# Fitting an antibody to an ABM domain-containing protein

The target is an ABM domain-containing protein from the Bacteroidota/Chlorobiota group: MPVPTALADPTLARCDRGTVRLCRCCGHVALWFNGIALTMTREEMGTMRDTLDAVREAAARPGAVWGWSLRAETGRQKVVFELWGDDADVLANLLHEADAVLDLDAILLQTLGPRPRS

The starting binder is an antibody Fv: VH: EVQLVESGGGLVQPGGSLRLSCVASGLTSDDYVDSWVRQAPGKGLEWVSAITDEGGFIYYSDSVKGRFTISRDSSMNTLYLQMDSLRVEDTAVYFCARTDLGYSSRFRPGFSYLHYWGQGTLVTVSS VL: QSVVTQPPSVSAAPGQKVTISCSGGSFFSIVERESWYQQLPGTAPKLLIYDDDKRPSGIPDRFSGSKSGTSATLDITGLQTGDEADYYCGTADQLKGTFVFGGGTKLTVL

In silico complex, binder last:
Amino acid sequence: MPVPTALADPTLARCDRGTVRLCRCCGHVALWFNGIALTMTREEMGTMRDTLDAVREAAARPGAVWGWSLRAETGRQKVVFELWGDDADVLANLLHEADAVLDLDAILLQTLGPRPRS
Amino acid sequence: EVQLVESGGGLVQPGGSLRLSCVASGLTSDDYVDSWVRQAPGKGLEWVSAITDEGGFIYYSDSVKGRFTISRDSSMNTLYLQMDSLRVEDTAVYFCARTDLGYSSRFRPGFSYLHYWGQGTLVTVSS
Amino acid sequence: QSVVTQPPSVSAAPGQKVTISCSGGSFFSIVERESWYQQLPGTAPKLLIYDDDKRPSGIPDRFSGSKSGTSATLDITGLQTGDEADYYCGTADQLKGTFVFGGGTKLTVL
């Protein structure tokens, strides 16, 4: 059954390096970033966002320029993101934006959204 | 080829202080990381602290943060660990270790392994 | 809350092979490189393997390391009685800027 949403557009966030979309059939989040695709639950996206925030904080300390390899292992996928330059910042912001849009959707559903049909 | 010799261990009462020294000899690059690692009697290895030669980045384990201070005198090729507010659980053999940095720039604190080891110095904290 | 787990002990006969595992990690994690250390009774630790699978000079090729996902392994072939020691894996925690050892594995050669 489709998950309820007040969003007309399934795109939650977009930039020149990637997108985050809501899968209306299951409520999962589909990330594309620098040619890598990952489908995850919202809880998993939260974990990824928190990890990327920690990476950004670590990368901001004075010193050498860092490249980061971030491994994601879901039940169905094993992928590695290679993050160079400002990729970690861009990806973190993308996930923060997506999370904020999902929060807004939940507020709109609670206030204005569709009522149960069955 | 790199040799590390620790000194300064001994018996101290809880709440006391002690300073460990580690003197390095042999050829090393200009870019290296020094670490302290400890091992309580009958227990495993516990990493304590590290300091880089370049830039002076300093790292501590949560178990010692705020009580221990790592420092280095590069002119004497000597690494120090100032240990304050000592507790019984700080009782251990303390090793120093050195890693010459390769091209592993992807890793903080600038190393992913501990290459050269000293023989250790015993610190006993008891009343 | 990263935890690096090793079996507490392993044993095998001379000439045999043992495998010591080192595991940890989460759903999302930074890829870290593993190192392995041998500690003979009453001595300082000695580096056996760095960067997952590389041997420093002087370490025989019967010691080998590998990594798959969040699990690293140390293989010791052609076991000798002199291999009886404690073995530790180690890895950086790049987010905290710290280093973490596994709990250690006691190898007994029977």

The site on the target combines a helical face, from Glu44 to Ala58, a loop from Arg61 to Trp66, and a strand from Trp68 to Glu73. Light-chain CDR-L1 runs along the strand, making backbone hydrogen bonds with it and placing side chains between strand and helix. Light-chain CDR-L3 touches the helix, while the heavy chain meets the loop. Residues are numbered sequentially along each chain, without an antibody numbering scheme.

Every structure and binding outcome described here is computed, and none is measured. Each candidate is compared with the parent sequence, the best design up to that point.

## CDR-L1 along the target strand

What does light-chain S29N do to the starting design? The candidate ranks lower and is dropped. Light-chain Ser29 pairs its backbone with target Arg71 and makes a further hydrogen bond to that residue. Asparagine is also polar, but it yields no reliable model of the complex, so the contacts cannot explain the decline.

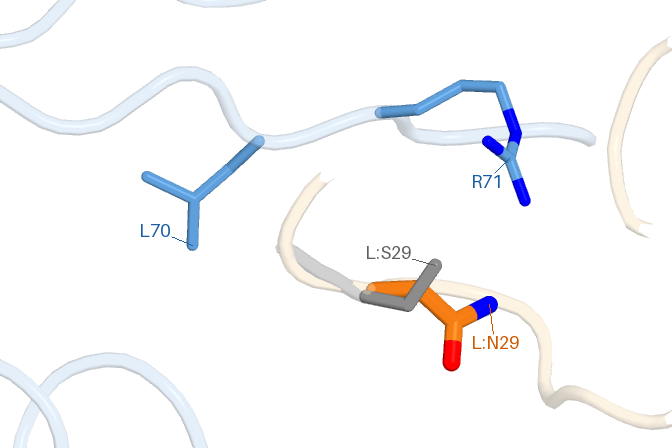
Light-chain S29N beside target Leu70 and Arg71, with the old side chain in gray, the new one in orange and target residues in blue. Only one of the repeated predictions is pictured each time, with dashes for its possible hydrogen bonds; the text goes by what most predictions agree on, which may be fewer bonds.

How does a larger aromatic ring fare, as in light-chain F27W? Predicted affinity increases greatly, and this becomes the parent sequence. Light-chain Phe27 lies against target Glu44, Thr47, Glu73 and Thr74, with a backbone hydrogen bond to Glu73. Tryptophan keeps all of this and also reaches target Leu38, Met48 and Ala72. Its broader ring probably covers nonpolar surface that phenylalanine leaves open. Elsewhere, heavy-chain Arg106 comes to rest on target Trp66.

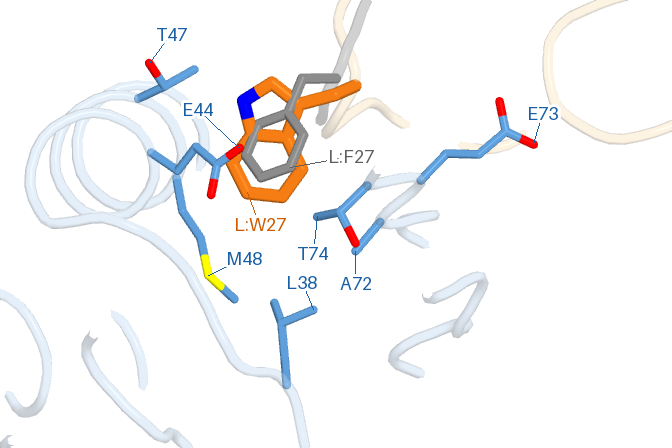
Light-chain F27W among target Leu38, Glu44, Thr47, Met48, Ala72, Glu73 and Thr74.

## The CDR3 loops and the strand around target Trp68

What happens with heavy-chain F107L + light-chain L95F? This candidate ranks far lower, and neither mutation is kept. In the parent sequence, heavy-chain Phe107 touches target Trp68, while light-chain Leu95 sits on target Ala54 and Val55 and has a backbone hydrogen bond to Arg61. The candidate cannot be placed on the target with confidence, and this result alone does not say which mutation is responsible.

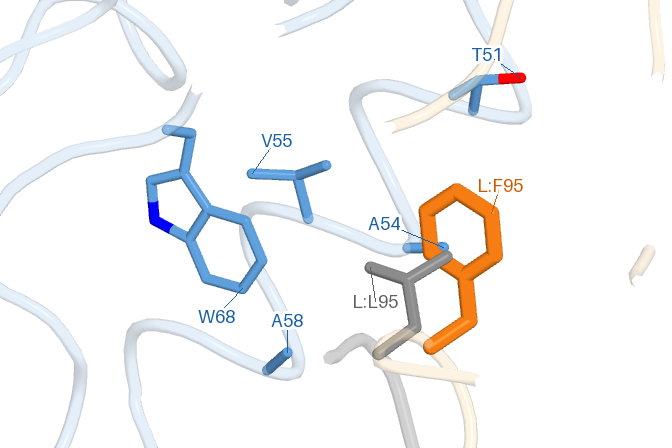
Light-chain L95F near target Thr51, Ala54, Val55, Ala58 and Trp68.

And heavy-chain F107L by itself? Predicted affinity is about unchanged, so the parent sequence stays. The leucine contacts target Val65 instead of Trp68, and light-chain Leu95 picks up a contact with target Trp68. The previous loss therefore points to light-chain L95F, alone or in combination, perhaps because its ring is too bulky beside the helix.

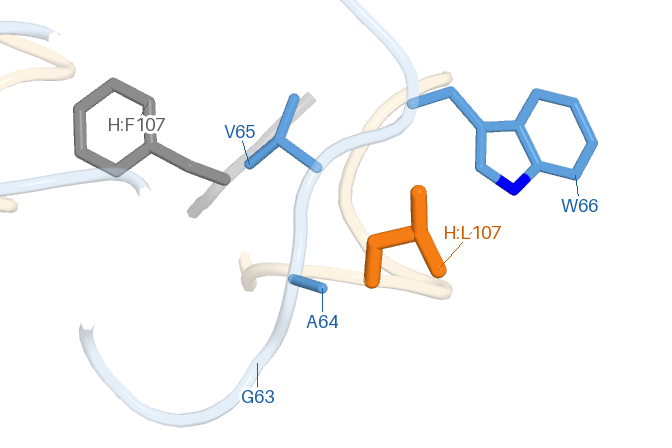
Heavy-chain F107L near target Gly63, Ala64, Val65 and Trp66, with the old binder laid onto the new pose.

Where does heavy-chain F107Q + light-chain V31I land? It ranks higher, and both mutations are carried forward. Heavy-chain Gln107 gives up target Trp68 and finds no lasting partner. Light-chain Ile31 keeps valine's backbone hydrogen bond with target Ser69 and its packing against Ser69, Leu70 and Arg71, and it also reaches Val80. That added nonpolar contact is a plausible source of the gain, although neither mutation is tested alone.

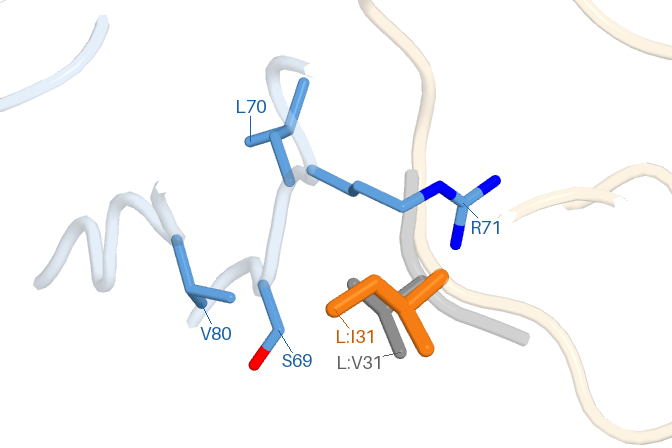
Light-chain V31I with target Ser69, Leu70, Arg71 and Val80.

What follows from heavy-chain S105G + light-chain I31L? Predicted affinity decreases, and the pair is discarded. Heavy-chain position 105 has no steady contact as either residue. Light-chain Leu31 retains the backbone bond but loses target Leu70, and heavy-chain Arg106 leaves target Trp66. Isoleucine's branch near the backbone may suit the strand better, though flexibility from the glycine could also matter.

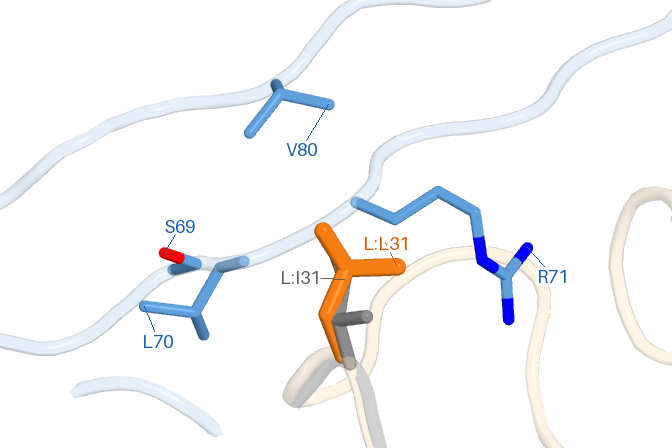
Light-chain I31L with target Ser69, Leu70, Arg71 and Val80.

How does heavy-chain R108W + light-chain I31S compare? It ranks far below the parent sequence. Despite lying near the like charge of target Arg61, heavy-chain Arg108 packs against that residue and hydrogen-bonds to the backbone of target Ala58, Arg61 and Pro62. Tryptophan only touches target Gly63. Light-chain Ser31 holds on to target Ser69 but loses Leu70, Arg71 and Val80, and heavy-chain Arg106 again parts from target Trp66. Both mutations remove interactions, so either could contribute.

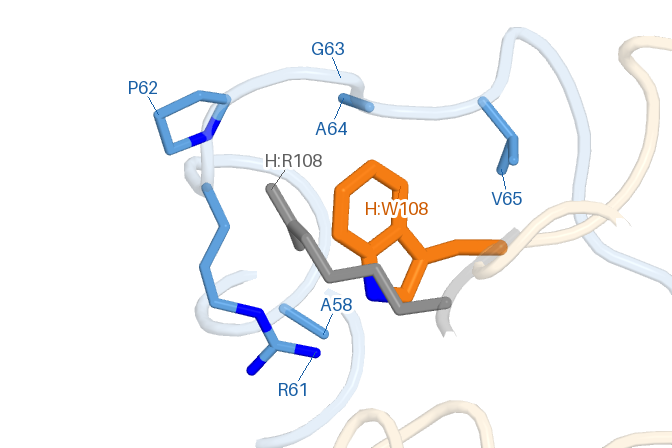
Heavy-chain R108W beside target Ala58 and the loop from Arg61 to Val65.

## The nonpolar surface between helix and strand

Does trimming one carbon with light-chain I30V matter? The candidate ranks about level, and the parent sequence is retained. Both side chains contact target Trp68 and Leu70, so the extra carbon seems dispensable. Light-chain Leu95 gains a contact with target Trp68, with no evident benefit.

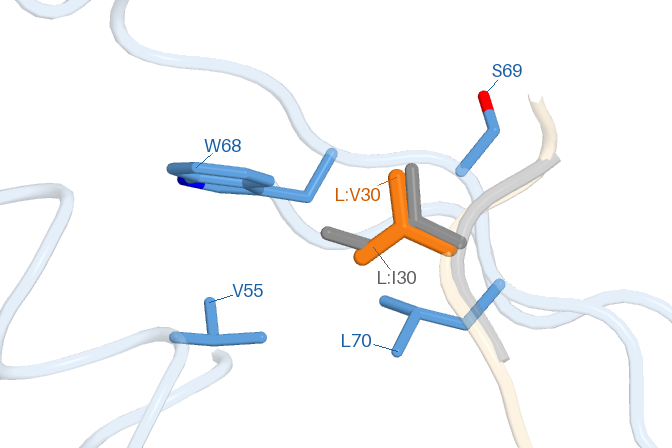
Light-chain I30V near target Val55, Trp68, Ser69 and Leu70.

What about light-chain F28M + S29Y? Predicted affinity decreases, so both are set aside. Light-chain Phe28 nestles among target Met48, Thr51, Leu52, Leu70, Ala72 and Phe81, and the slimmer methionine misses Leu52 and Phe81. Light-chain Tyr29 keeps serine's hydrogen bonds to target Arg71, packs against it and adds a bond to Glu73. Nearby, light-chain Trp27 loses target Leu38 and Met48, and light-chain Ile31 loses target Leu70. The looser packing may outweigh the new polar contact.

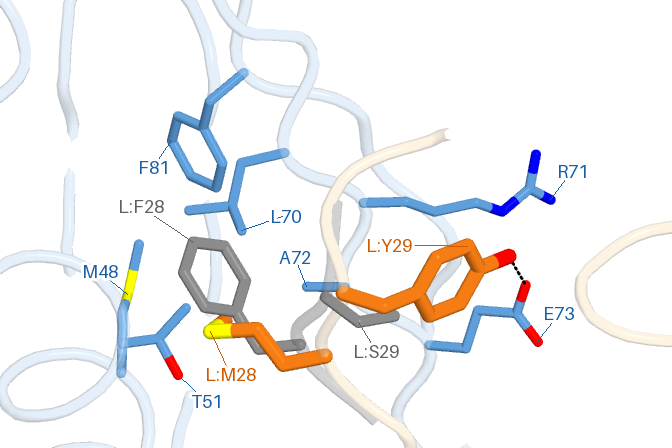
Light-chain F28M + S29Y with target Met48, Thr51, Leu70, Arg71, Glu73 and Phe81.

Where does light-chain F28L + I31S rank? Far lower, leaving the parent sequence in place. Light-chain Leu28 gains target Thr47 but loses Leu52 and Phe81, while light-chain Ser31 only grazes target Ser69. Heavy-chain Arg108 loses its bond to target Ala58, and light-chain Trp27 its contact with target Leu38. New contacts appear, including hydrogen bonds from light-chain Ser68 and Thr70 to target Lys78 and Glu73 respectively, but they apparently cannot make up for shrinking two nonpolar side chains.

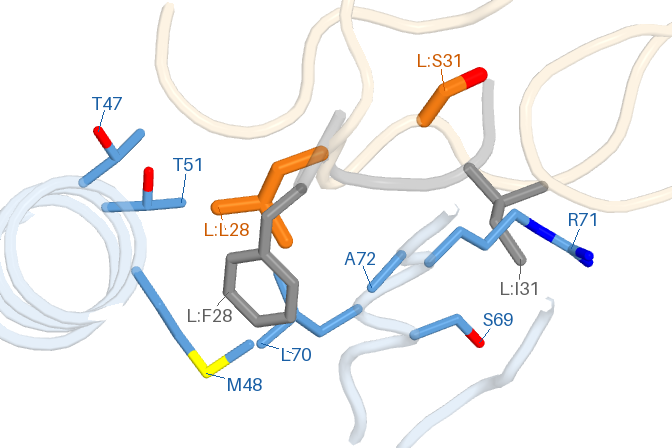
Light-chain F28L + I31S with target Thr47, Met48, Thr51 and the strand from Ser69 to Ala72.

## CDR-L3 against the helix

What does a positive charge do, introduced by light-chain L95K? Predicted affinity decreases sharply, and leucine stays. No dependable pose emerges to show where the lysine goes. Since leucine rests on target Ala54 and Val55, a reasonable inference is that this nonpolar patch offers a charged group little in exchange for the water it must shed.

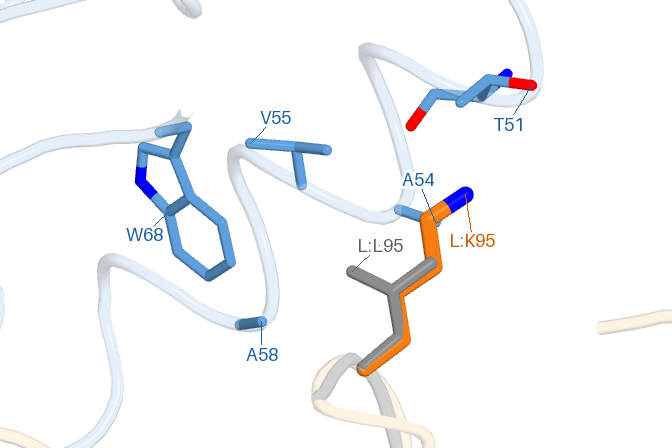
Light-chain L95K, laid onto the earlier design's pose, near target Thr51, Ala54, Val55, Ala58 and Trp68.

How does light-chain I30V + L95I turn out? The candidate ranks higher and becomes the parent sequence. Light-chain Val30 still contacts target Trp68 and Leu70, and light-chain Ile95 keeps leucine's packing on target Ala54 and Val55 and its backbone bond to Arg61. Because I30V alone makes little difference, the gain seems to require L95I, possibly together with the valine. The unchanged contacts do not reveal why.

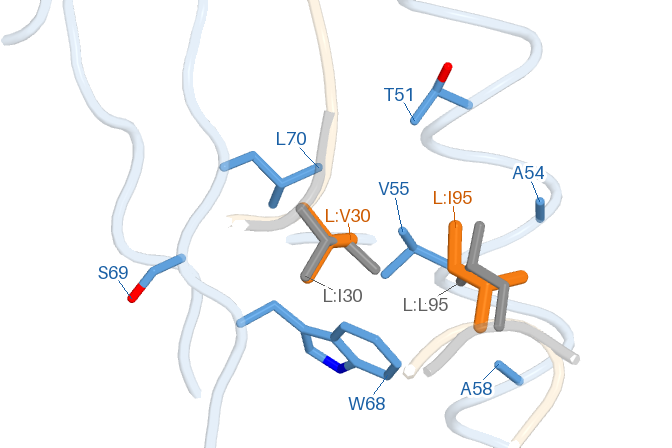
Light-chain I30V + L95I with target Ala54, Val55, Ala58, Trp68 and Leu70.

## The core of the CDR-L1 contact

What is the effect of light-chain F28L on its own? It ranks lower and is not adopted. Leucine again trades target Leu52 and Phe81 for Thr47. Light-chain Trp27 also loses target Met48, and light-chain Val30 and Ile31 both lose target Leu70. This single mutation suggests that the phenyl ring both fills the pocket and helps seat its neighbors, which agrees with the earlier methionine and leucine candidates.

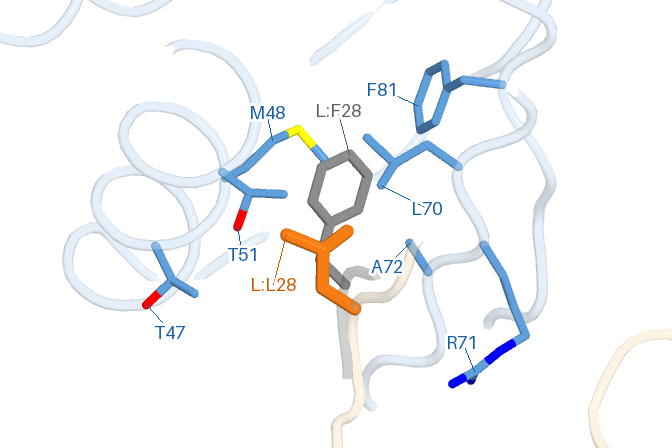
Light-chain F28L among target Thr47, Met48, Thr51, Leu70, Ala72 and Phe81.

How do two aromatic residues fare in light-chain V30Y + I31F? Predicted affinity decreases steeply, and the parent sequence stands. Its light-chain Val30 and Ile31 together cover target Trp68 through Arg71, along with Val80. Rings might crowd this close approach to the strand, but the modelled complex is too uncertain to show it.

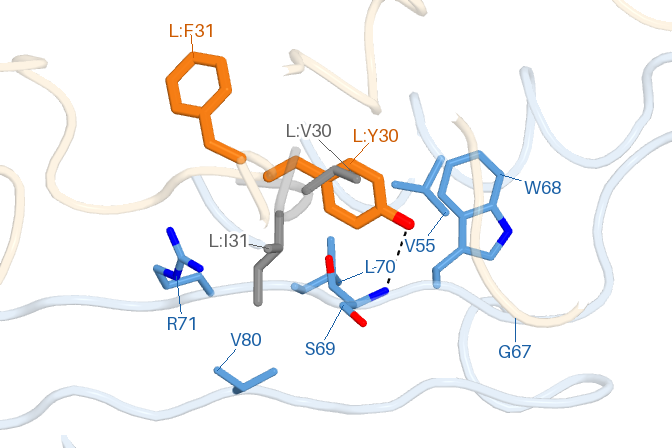
Light-chain V30Y + I31F near target Val55, Val80 and the stretch from Gly67 to Arg71.

What comes of light-chain S29W? This candidate ranks far lower, so serine remains. Tryptophan preserves the backbone pairing with target Arg71 and touches Thr51, but serine's additional hydrogen bond to Arg71 is gone. That bond may be only part of the story, since the tyrosine candidate keeps it and, with its second mutation, still ranks lower. Small size may count as well.

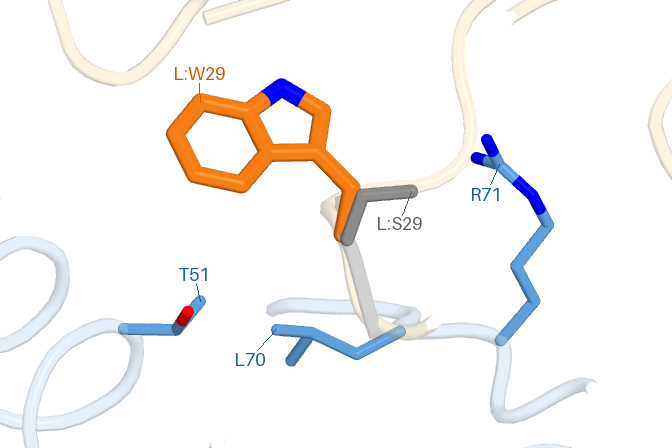
Light-chain S29W with target Thr51, Leu70 and Arg71.

What if one side chain shrinks as its neighbor grows, in light-chain V30A + I31F? There is a large decrease in predicted affinity, and the pair is rejected. No trustworthy pose is available to explain it. Both candidates carrying light-chain Phe31 fare badly, which casts suspicion on that ring, but alanine may also be too short to cover target Trp68 and Leu70 as valine does.

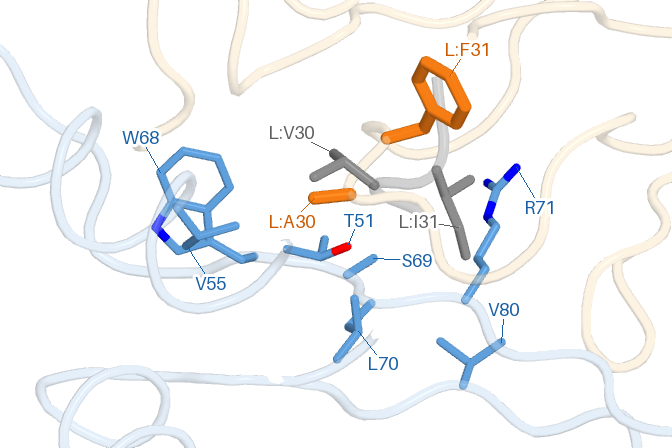
Light-chain V30A + I31F near target Thr51, Val55, Val80 and the strand from Trp68 to Arg71.

## The interface as a whole

The best design carries heavy-chain F107Q and light-chain F27W + I30V + V31I + L95I. It ranks far higher than the start, and its interface is predicted with confidence.

Its sequence is: VH: EVQLVESGGGLVQPGGSLRLSCVASGLTSDDYVDSWVRQAPGKGLEWVSAITDEGGFIYYSDSVKGRFTISRDSSMNTLYLQMDSLRVEDTAVYFCARTDLGYSSRQRPGFSYLHYWGQGTLVTVSS VL: QSVVTQPPSVSAAPGQKVTISCSGGSWFSVIERESWYQQLPGTAPKLLIYDDDKRPSGIPDRFSGSKSGTSATLDITGLQTGDEADYYCGTADQIKGTFVFGGGTKLTVL

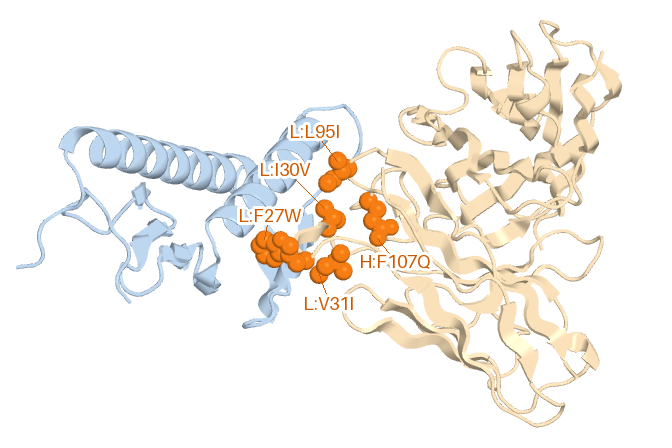
The whole final complex, with the target in pale blue, the binder in pale orange and side chains that differ from the start as orange spheres.

The predictions favor a binder whose light-chain positions 27, 29 and 31 pair by their backbones with target Glu73, Arg71 and Ser69. Along that light-chain loop, they favor a broad tryptophan at 27, phenylalanine in the pocket at 28, a small hydrogen-bonding serine at 29, valine or isoleucine at 30, and isoleucine at 31, though 31 is only ever changed alongside another position. Light-chain position 95 suits a branched aliphatic side chain against target Ala54 and Val55, with isoleucine in the highest-ranking design.

On the heavy chain, Phe57 covers target Pro62 and Gly63, Arg106 lies on target Trp66, and Arg108 bonds to the backbone of target Ala58, while position 107 appears tolerant. The predictions argue against replacing the ring at light-chain 28, enlarging light-chain 29, or putting lysine at light-chain 95. On the weaker evidence of paired mutations, they also disfavor aromatic rings at light-chain 30, 31 and 95, very small residues at light-chain 30 and 31, and tryptophan at heavy-chain 108.